Side-chain replacements in a nanobody against a bacterial Fic family protein

The site on this bacterial Fic family protein poses a problem of mixed chemistry. Its helices and adjoining loops place leucines and other nonpolar side chains beside threonines, glutamines and charged groups. A binder must cover the nonpolar surface without burying polar atoms that have no partner. All structures and binding outcomes here come from computational prediction, and none has been measured experimentally.

The target sequence: MREIIYITPEQAKVTHAKTIEYSGGGTLEELDFGRLQSVLYNIQNDDWYPTFVDKLTHLFFCTCQFHCFADGNKRLAITLSTLFLLQNGYLGIAQNFLARWK

The starting nanobody: QVQLQESGGGLVQAGGSLRLSCAASGSIFGILSRGWYRQAPGKQREFVAISLGERTEYAGSVKGRFTISRDNAKNTVYLQMNSLEPEDTAVYYCNVLTFEGIYWGQGTQVTVSA

Predicted complex (target, then binder):
């Protein structure tokens, strides 16, 4: 069985900081990072999220909706989801996903 | 647009080492992560290693033997491959993830003989 390589909280924070830098402004303020940390932990539970698609879907929509940061949440959701796909070998899907949401 | 050029592949005996390089050029502002993937004959391209900020992650099969690093001044990412095994034989690709797209190099062949 192939093990899933999960997004870590540290990867999420670095990705957010890069999102703000790329956008040419905004704030790094964390409004509720604990919600994103919980998502990153919870998607590892196979009883709750049995398939990769379940895990990806939850990561994407929760990151988008939870406003864990003052700025950059939408792009963060897109980028973390793309990274999750790439790390787990869904290369064509990752390419199409990023292109669709840009 | 980002252009990537891998180098450092070749033929090596089992137990040996190689260091792969991937130089990035073009519109390199906005590179989020740099990674290495590989594709063995008859297999799907698979993840090997990724560098994002100061974090690195590895596929389980290479952990402890391979090390990803980078030189920001040269816009180059490296893959140090130690204790090579015949099953590491593959075309190795670097990639970058940017906020505008995913870009791939052309690949470099690594062949590990018994």
């Amino acid at each position: 069985m192939r093990e899933i390589i999960y997004i870590t909280p540290e990867q999420a924070k670095v990705t957010h900081a890069k999102t703000i830098e790329y956008s040419g402004g905004g704030t790094l303020e964390e409004l509720d990072f604990g919600r994103l940390q919980s998502v990153l932990y919870n998607i590892q539970n196979d009883d709750w999220y049995p398939t990769f698609v379940d895990k990806l879907t939850h990561l994407f929509f929760c990151t988008c909706q939870f406003h864990c940061f003052a700025d950059g949440n939408k792009r963060l959701a897109i980028t973390l989801s793309t990274l999750f796909l790439l790390q787990n070998g869904y290369l064509g899907i990752a390419q199409n996903f990023l292109a669709r949401w840009k | 647009q980002v252009q990537l050029q891998e180098s450092g592949g070749g033929l090596v005996q089992a137990g040996g080492s190689l260091r792969l390089s991937c130089a990035a050029s073009g519109s390199i502002f906005g590179i989020l992560s740099r990674g290495w993937y590989r594709q063995a004959p008859g297999k799907q391209r698979e993840f090997v290693a990724i560098s994002l900020g100061e974090r690195t992650e590895y596929a389980g099969s290479v952990k402890g033997r391979f090390t990803i690093s980078r030189d920001n001044a040269k816009n180059t990412v490296y893959l140090q491959m130690n204790s090579l095994e015949p099953e590491d034989t593959a075309v190795y690709y670097c990639n970058v993830l940017t906020f505008e797209g995913i870009y791939w190099g052309q690949g470099t062949q690594v062949t590990v003989s018994a």

Residues are numbered sequentially along each chain, not by an antibody scheme. At the start, the nanobody's CDR3 loop lies against target T79, L83, L86 and their neighbours, CDR1 faces T15, K18 and Y22, and CDR2 reaches E10, V14 and Q87. Framework residues cover target I5 and L91. Every replacement is made in the nanobody, and each design is compared with the baseline, the best design up to that point.

Design 1. L97F, in CDR3, leaves predicted binding about the same. The leucine touches target L83 and L86, and the larger ring keeps both while reaching T79, T82 and L98. Binder L32 also gains contact with T79, and binder I102 with L98. This largely nonpolar patch has room for an aromatic group, but wider contact alone brings no clear benefit, and the baseline is unchanged.

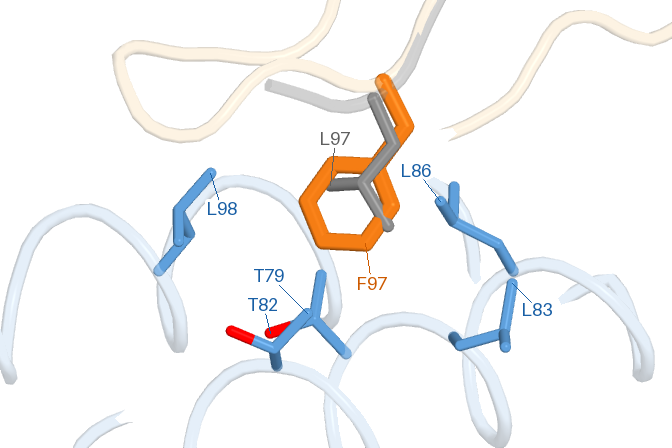
L97F with target T79, T82, L83, L86 and L98, showing the old side chain in gray, the new one in orange and target residues in blue. In every panel, a dashed line is a polar contact in that particular model; some don't hold up in repeat predictions, and the text doesn't count them.

Design 2. With L32I + I50F + L52G, computed binding goes down. In CDR1, I32 keeps target K18 and exchanges T15 for T79 and L83. In CDR2, F50 adds L83 to its contact with Q87, while glycine gives up the hold that L52 has on V14 and L83. That lost side chain may outweigh the additions, although the effects cannot be separated.

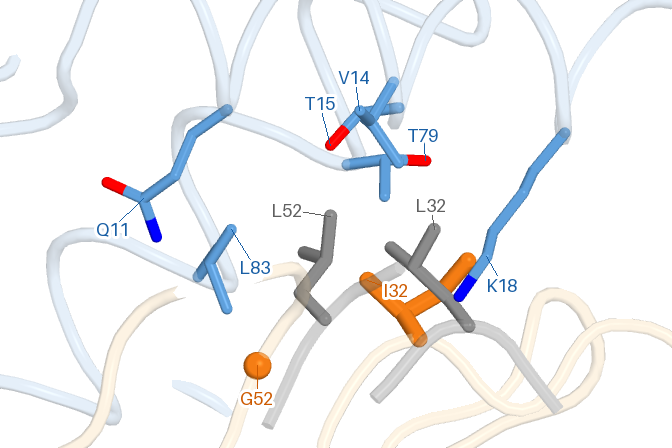
L32I and L52G with target Q11, V14, T15, K18, T79 and L83.

Design 3. F29W + I50A + R55K is a far poorer predicted binder. No reliable arrangement of the complex emerges, so only the old contacts can be read: binder F29 against target Y22, I50 against Q87 and R55 against E10. Enlarging the CDR1 ring while shortening two CDR2 side chains could disturb the fit in several places at once.

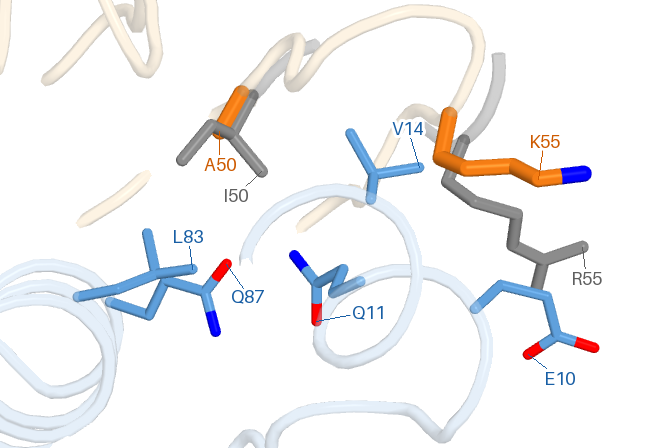
R55K and I50A with target E10, Q11, V14, L83 and Q87.

Design 4. F29I + E100M + G101A produces no appreciable change in predicted affinity and is not retained. I29 only grazes target Y22, where the phenylalanine rests against it. Methionine gives up the hydrogen bond from binder E100 to Y22 and lies against target K102 instead, while position 101 remains marginal to target L98. The original contacts of F29 and E100 with Y22 thus seem dispensable here, unless the new contact compensates.

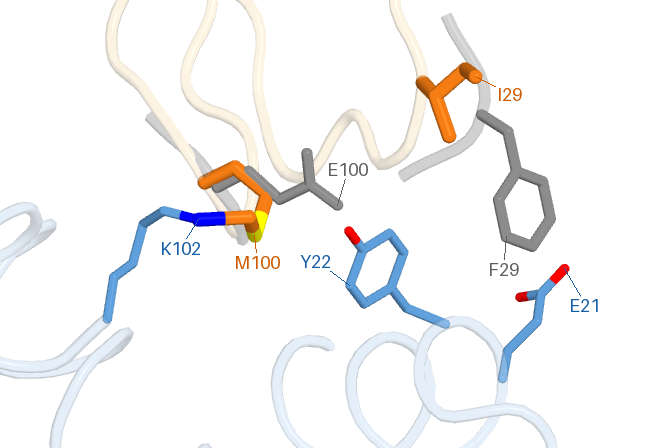
E100M and F29I with target E21, Y22 and K102.

Design 5. Y58V + T98G + I102S brings a large predicted loss, and the nanobody cannot be placed with confidence. Binder Y58 and T98 have little contact to lose, whereas I102 lies against target L86, A94 and Q95. A small polar serine would cover that surface poorly, and glycine at 98 may also loosen CDR3.

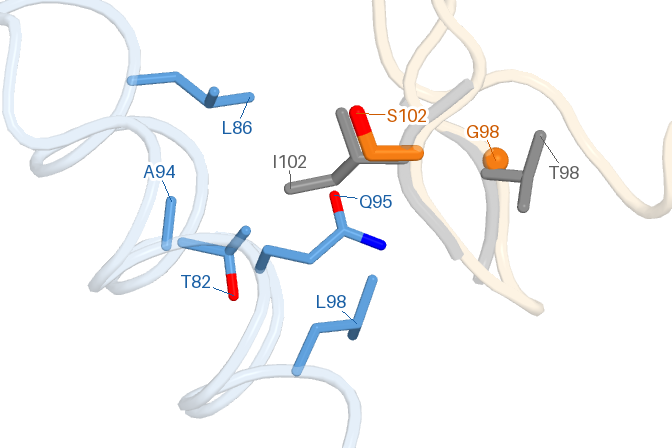
I102S and T98G, overlaid on the baseline pose, with target T82, L86, A94, Q95 and L98.

Design 6. For F29W + L52M + I102H, predicted binding is much weaker, and the binding geometry is uncertain. The old side chains meet target Y22, the V14 and L83 pair, and the surface around L86, respectively. A polar imidazole may fit badly in place of I102, but F29W also appears in design 3 and is an equally open explanation.

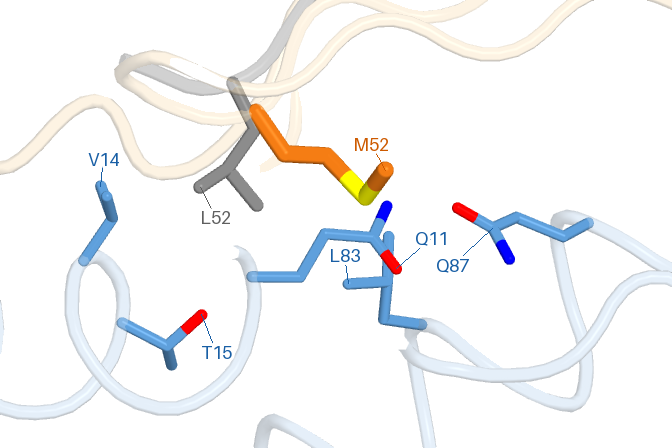
L52M, overlaid on the baseline pose, with target Q11, V14, T15, L83 and Q87.

Design 7. E54G leaves computed binding essentially level, and the baseline stands. Neither glutamate nor glycine at this CDR2 position makes a persistent contact with the target, which probably explains why removing a charge matters so little.

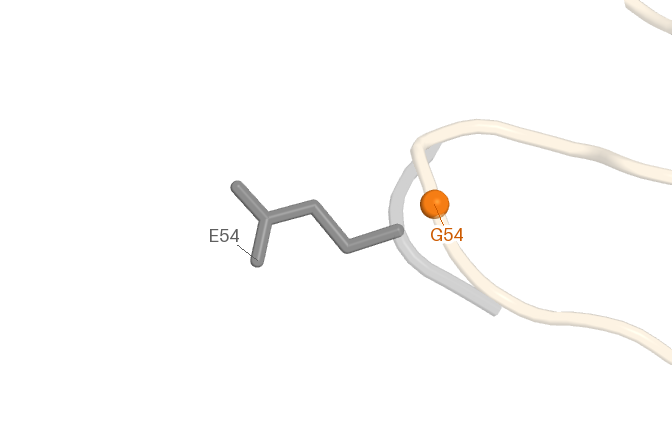
E54G, with no target residue near enough to be drawn.

Design 8. I31L is about as good a predicted binder as the baseline, which stays in place. Both isomers sit at the margin of target K18. Neighbouring binder L32 picks up contact with T79, but this small adjustment of CDR1 has no evident effect.

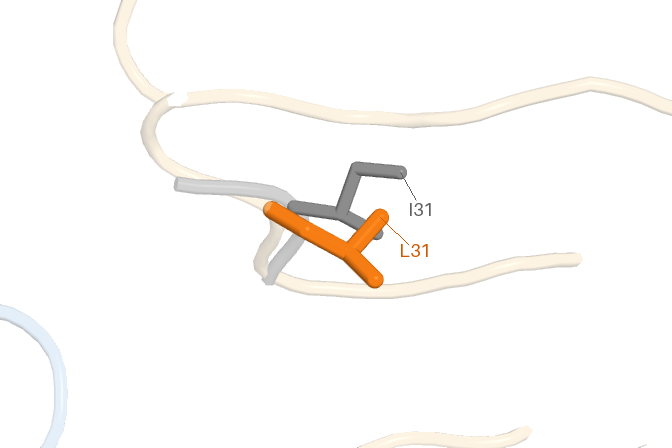
I31L, with no target residue within drawing range.

Design 9. With L32V + E54G + L97F, predicted affinity increases, and all three replacements enter the baseline. The shorter V32 leaves target T15 and K18 for T79. F97 again extends from L83 and L86 to T79, T82 and L98, binder I102 gains L98, and G54 remains out of contact. Since L97F and E54G are each neutral alone, the benefit comes from valine or from the combination. A compact side chain may fit better beside the ring, as both meet T79.

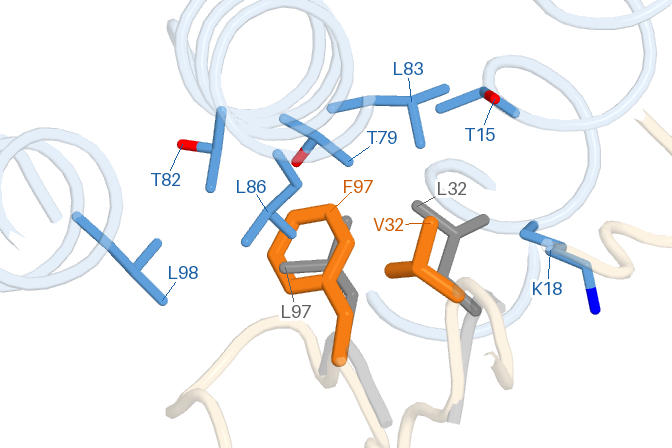
L97F and L32V with target T15, K18, T79, T82, L83, L86 and L98.

Design 10. V32L + R55K + E100D gives a predicted loss. Leucine regains target K18 while keeping T79, and K55 adds V14 to E10. In the current baseline, binder E100 forms a salt bridge and a backbone hydrogen bond with target K102. The shorter aspartate loses both and keeps only the hydrogen bond to Y22. Reduced reach is a plausible cause, as is undoing the valine.

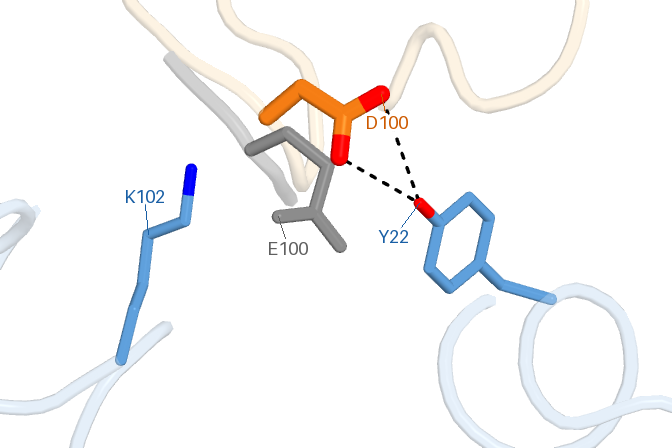
E100D with target Y22 and K102.

Design 11. Computed binding goes down sharply with F99Y + E100D + I102E, all in CDR3, and no dependable pose is found. Binder F99 normally nestles among target K18, T19, Y22, R75 and T79, where an added hydroxyl may lack room. Glutamate at 102 would bring a charge against target L86, A94 and L98, and aspartate again shortens position 100. Any of these could contribute.

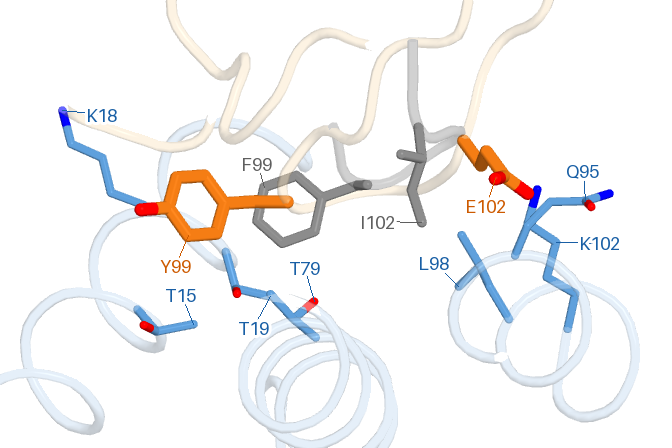
F99Y and I102E with target T15, K18, T19, T79, Q95, L98 and K102.

Design 12. G30T + G53D + G101M is a better predicted binder and becomes the baseline. Each glycine it replaces is only marginally in contact. T30 now rests against target Y22, and D53 meets V14 and forms a salt bridge with K18, while M101 still just brushes L98. The charge pair is an attractive explanation, although the threonine contact or reduced loop flexibility could share the credit.

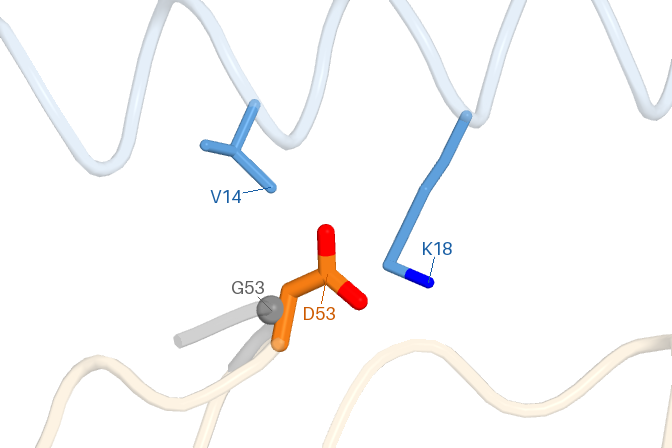
G53D with target V14 and K18.

Design 13. With L52D, predicted binding is stronger, and the aspartate is carried forward. Leucine's nonpolar contacts with target V14 and L83 give way to a hydrogen bond with Q11. Binder R55 also moves off E10 to hydrogen-bond with Q11 and the backbone of Y6. This single replacement appears to organize a polar network that more than repays the lost packing, something the glycine in design 2 has no side chain to provide.

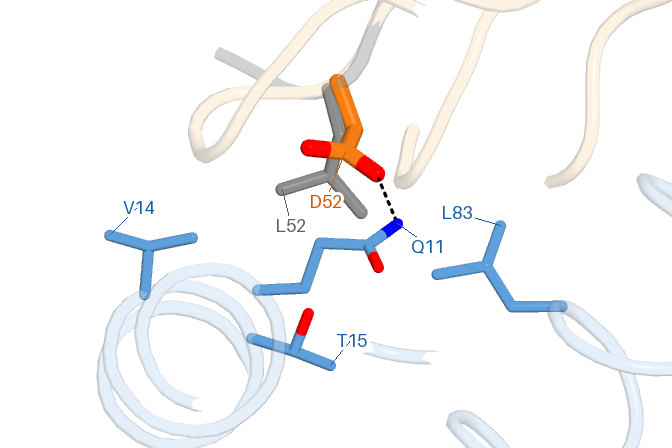
L52D with target Q11, V14, T15 and L83.

Design 14. Predicted affinity decreases steeply with I31Y + D53N + Y58E, and the pose is unresolved. Neutral asparagine cannot reproduce the salt bridge from binder D53 to target K18. Positions 31 and 58 only skirt K18 and I5, but they receive a bulky ring and a new charge, so the loss cannot be assigned to the salt bridge alone.

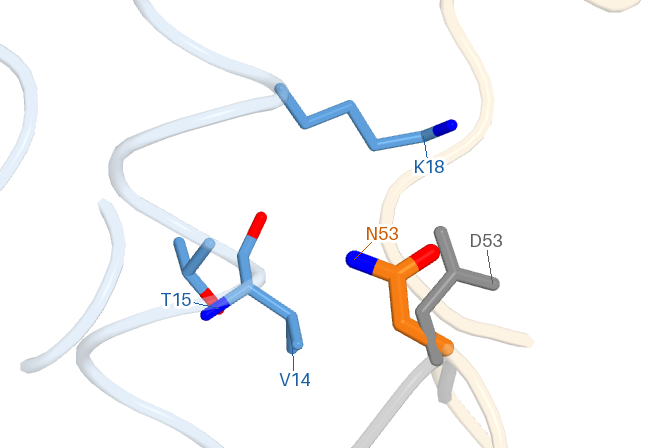
D53N, overlaid on the baseline pose, with target V14, T15 and K18.

Design 15. Y58F makes no real difference to computed binding and is not adopted. Either ring at this CDR2 position has only glancing contact with target I5, so the hydroxyl seems to contribute little.

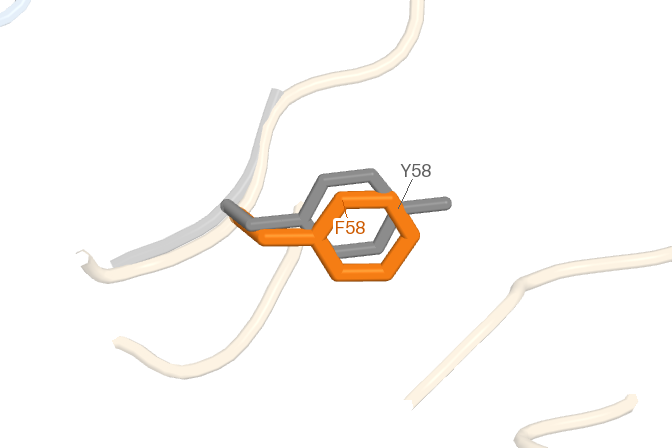
Y58F, with no target residue close enough to show.

Design 16. E57L + M101I + I102Q yields a large predicted loss, with no trustworthy model of the complex. In the baseline, binder E57 lies against target I5, and M101 is peripheral. Glutamine at 102 would put a polar amide where isoleucine covers target L86, A94, Q95 and L98. That mismatch is consistent with earlier designs, though it is again not isolated.

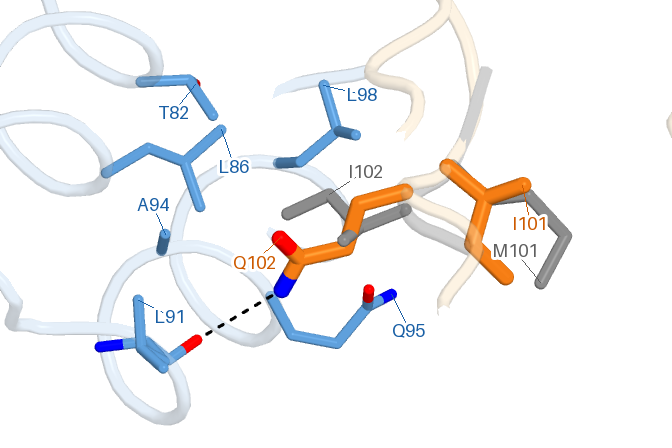
I102Q and M101I with target T82, L86, L91, A94, Q95 and L98.

Design 17. S33P + R55H + I102V is a much poorer predicted binder. H55 still touches target Q11 but loses arginine's hydrogen bonds to it and to Y6, and binder D52 switches its hydrogen bond from Q11 to T15. V102 keeps L86 and Q95 but no longer reaches A94 or L98. CDR1 also shifts: P33 settles against L83, F29 meets Y22 and I31 meets K18, while T30 and V32 lose their contacts. These additions apparently cannot offset the disrupted network and thinner packing.

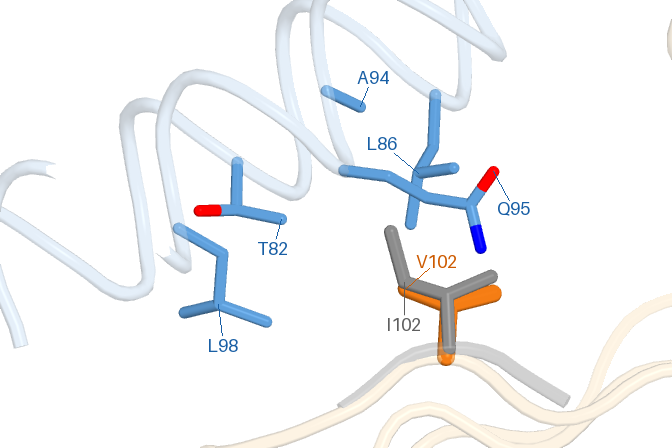
I102V with target T82, L86, A94, Q95 and L98.

Design 18. With S33R + R55K + N95D, predicted binding is far weaker, and no well-defined complex results. Binder S33 and N95 lie at the fringes of target L83 and L86, so their replacements introduce charges beside leucines. Lysine also lacks the guanidinium group with which R55 bonds to both Q11 and the Y6 backbone. Either problem could be responsible.

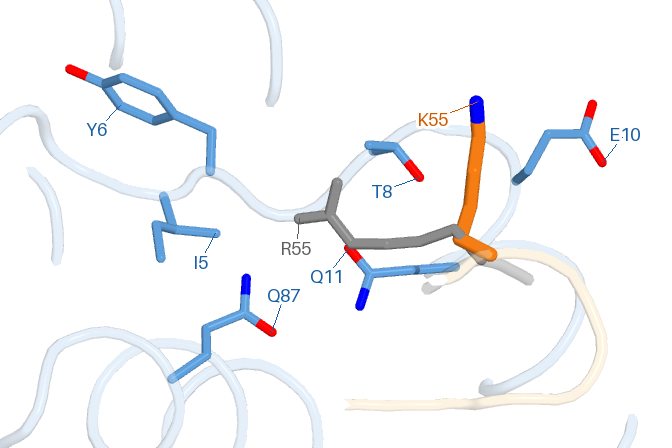
R55K with target I5, Y6, T8, E10, Q11 and Q87.

The best overall is design 13, which carries G30T + L32V + L52D + G53D + E54G + L97F + G101M. Its predicted binding is far stronger than that of the starting nanobody, and its interface is modelled with confidence.

Its sequence: QVQLQESGGGLVQAGGSLRLSCAASGSIFTIVSRGWYRQAPGKQREFVAISDDGRTEYAGSVKGRFTISRDNAKNTVYLQMNSLEPEDTAVYYCNVFTFEMIYWGQGTQVTVSA

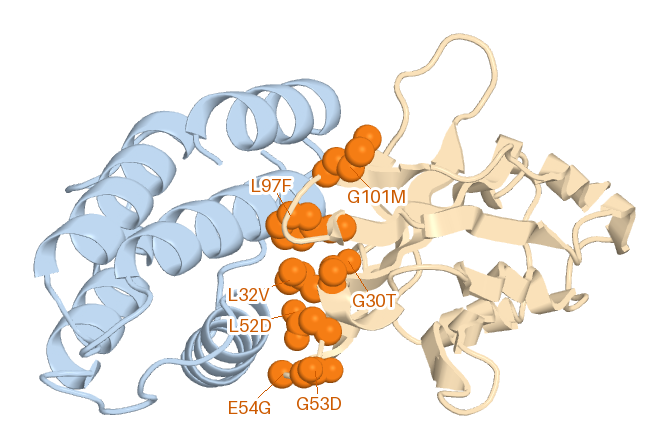
The whole final complex, with the target in pale blue, the nanobody in pale orange and side chains that differ from the start as orange spheres.

For this target, the predictions favor nonpolar coverage from CDR3 together with matched polar groups in CDR2. Binder F97 and I102 cover the patch around target L86 and L98, with a compact V32 at T79, while F99 sits among K18, T19, Y22 and R75. Framework Y37, R45, F47 and W104 cover L91, I5 and Q87, with Y37 hydrogen-bonded to the L86 backbone, although these positions are never varied.

Among the polar contacts, aspartate at binder position 52 has the clearest support, joining R55 in hydrogen bonds to target Q11. The favored design also pairs D53 with target K18, sets T30 against Y22, and uses the length of E100 to reach both Y22 and target K102. Binder positions 31, 54 and 58 tolerate the single replacements tried, without predicted gain.

The predictions argue against replacing binder I102 with a smaller or polar residue, replacing R55, shortening E100, neutralizing D53, enlarging F29 to tryptophan or placing charges beside the target's leucines. Each of these cautions rests on combined replacements, so none is established for a single position.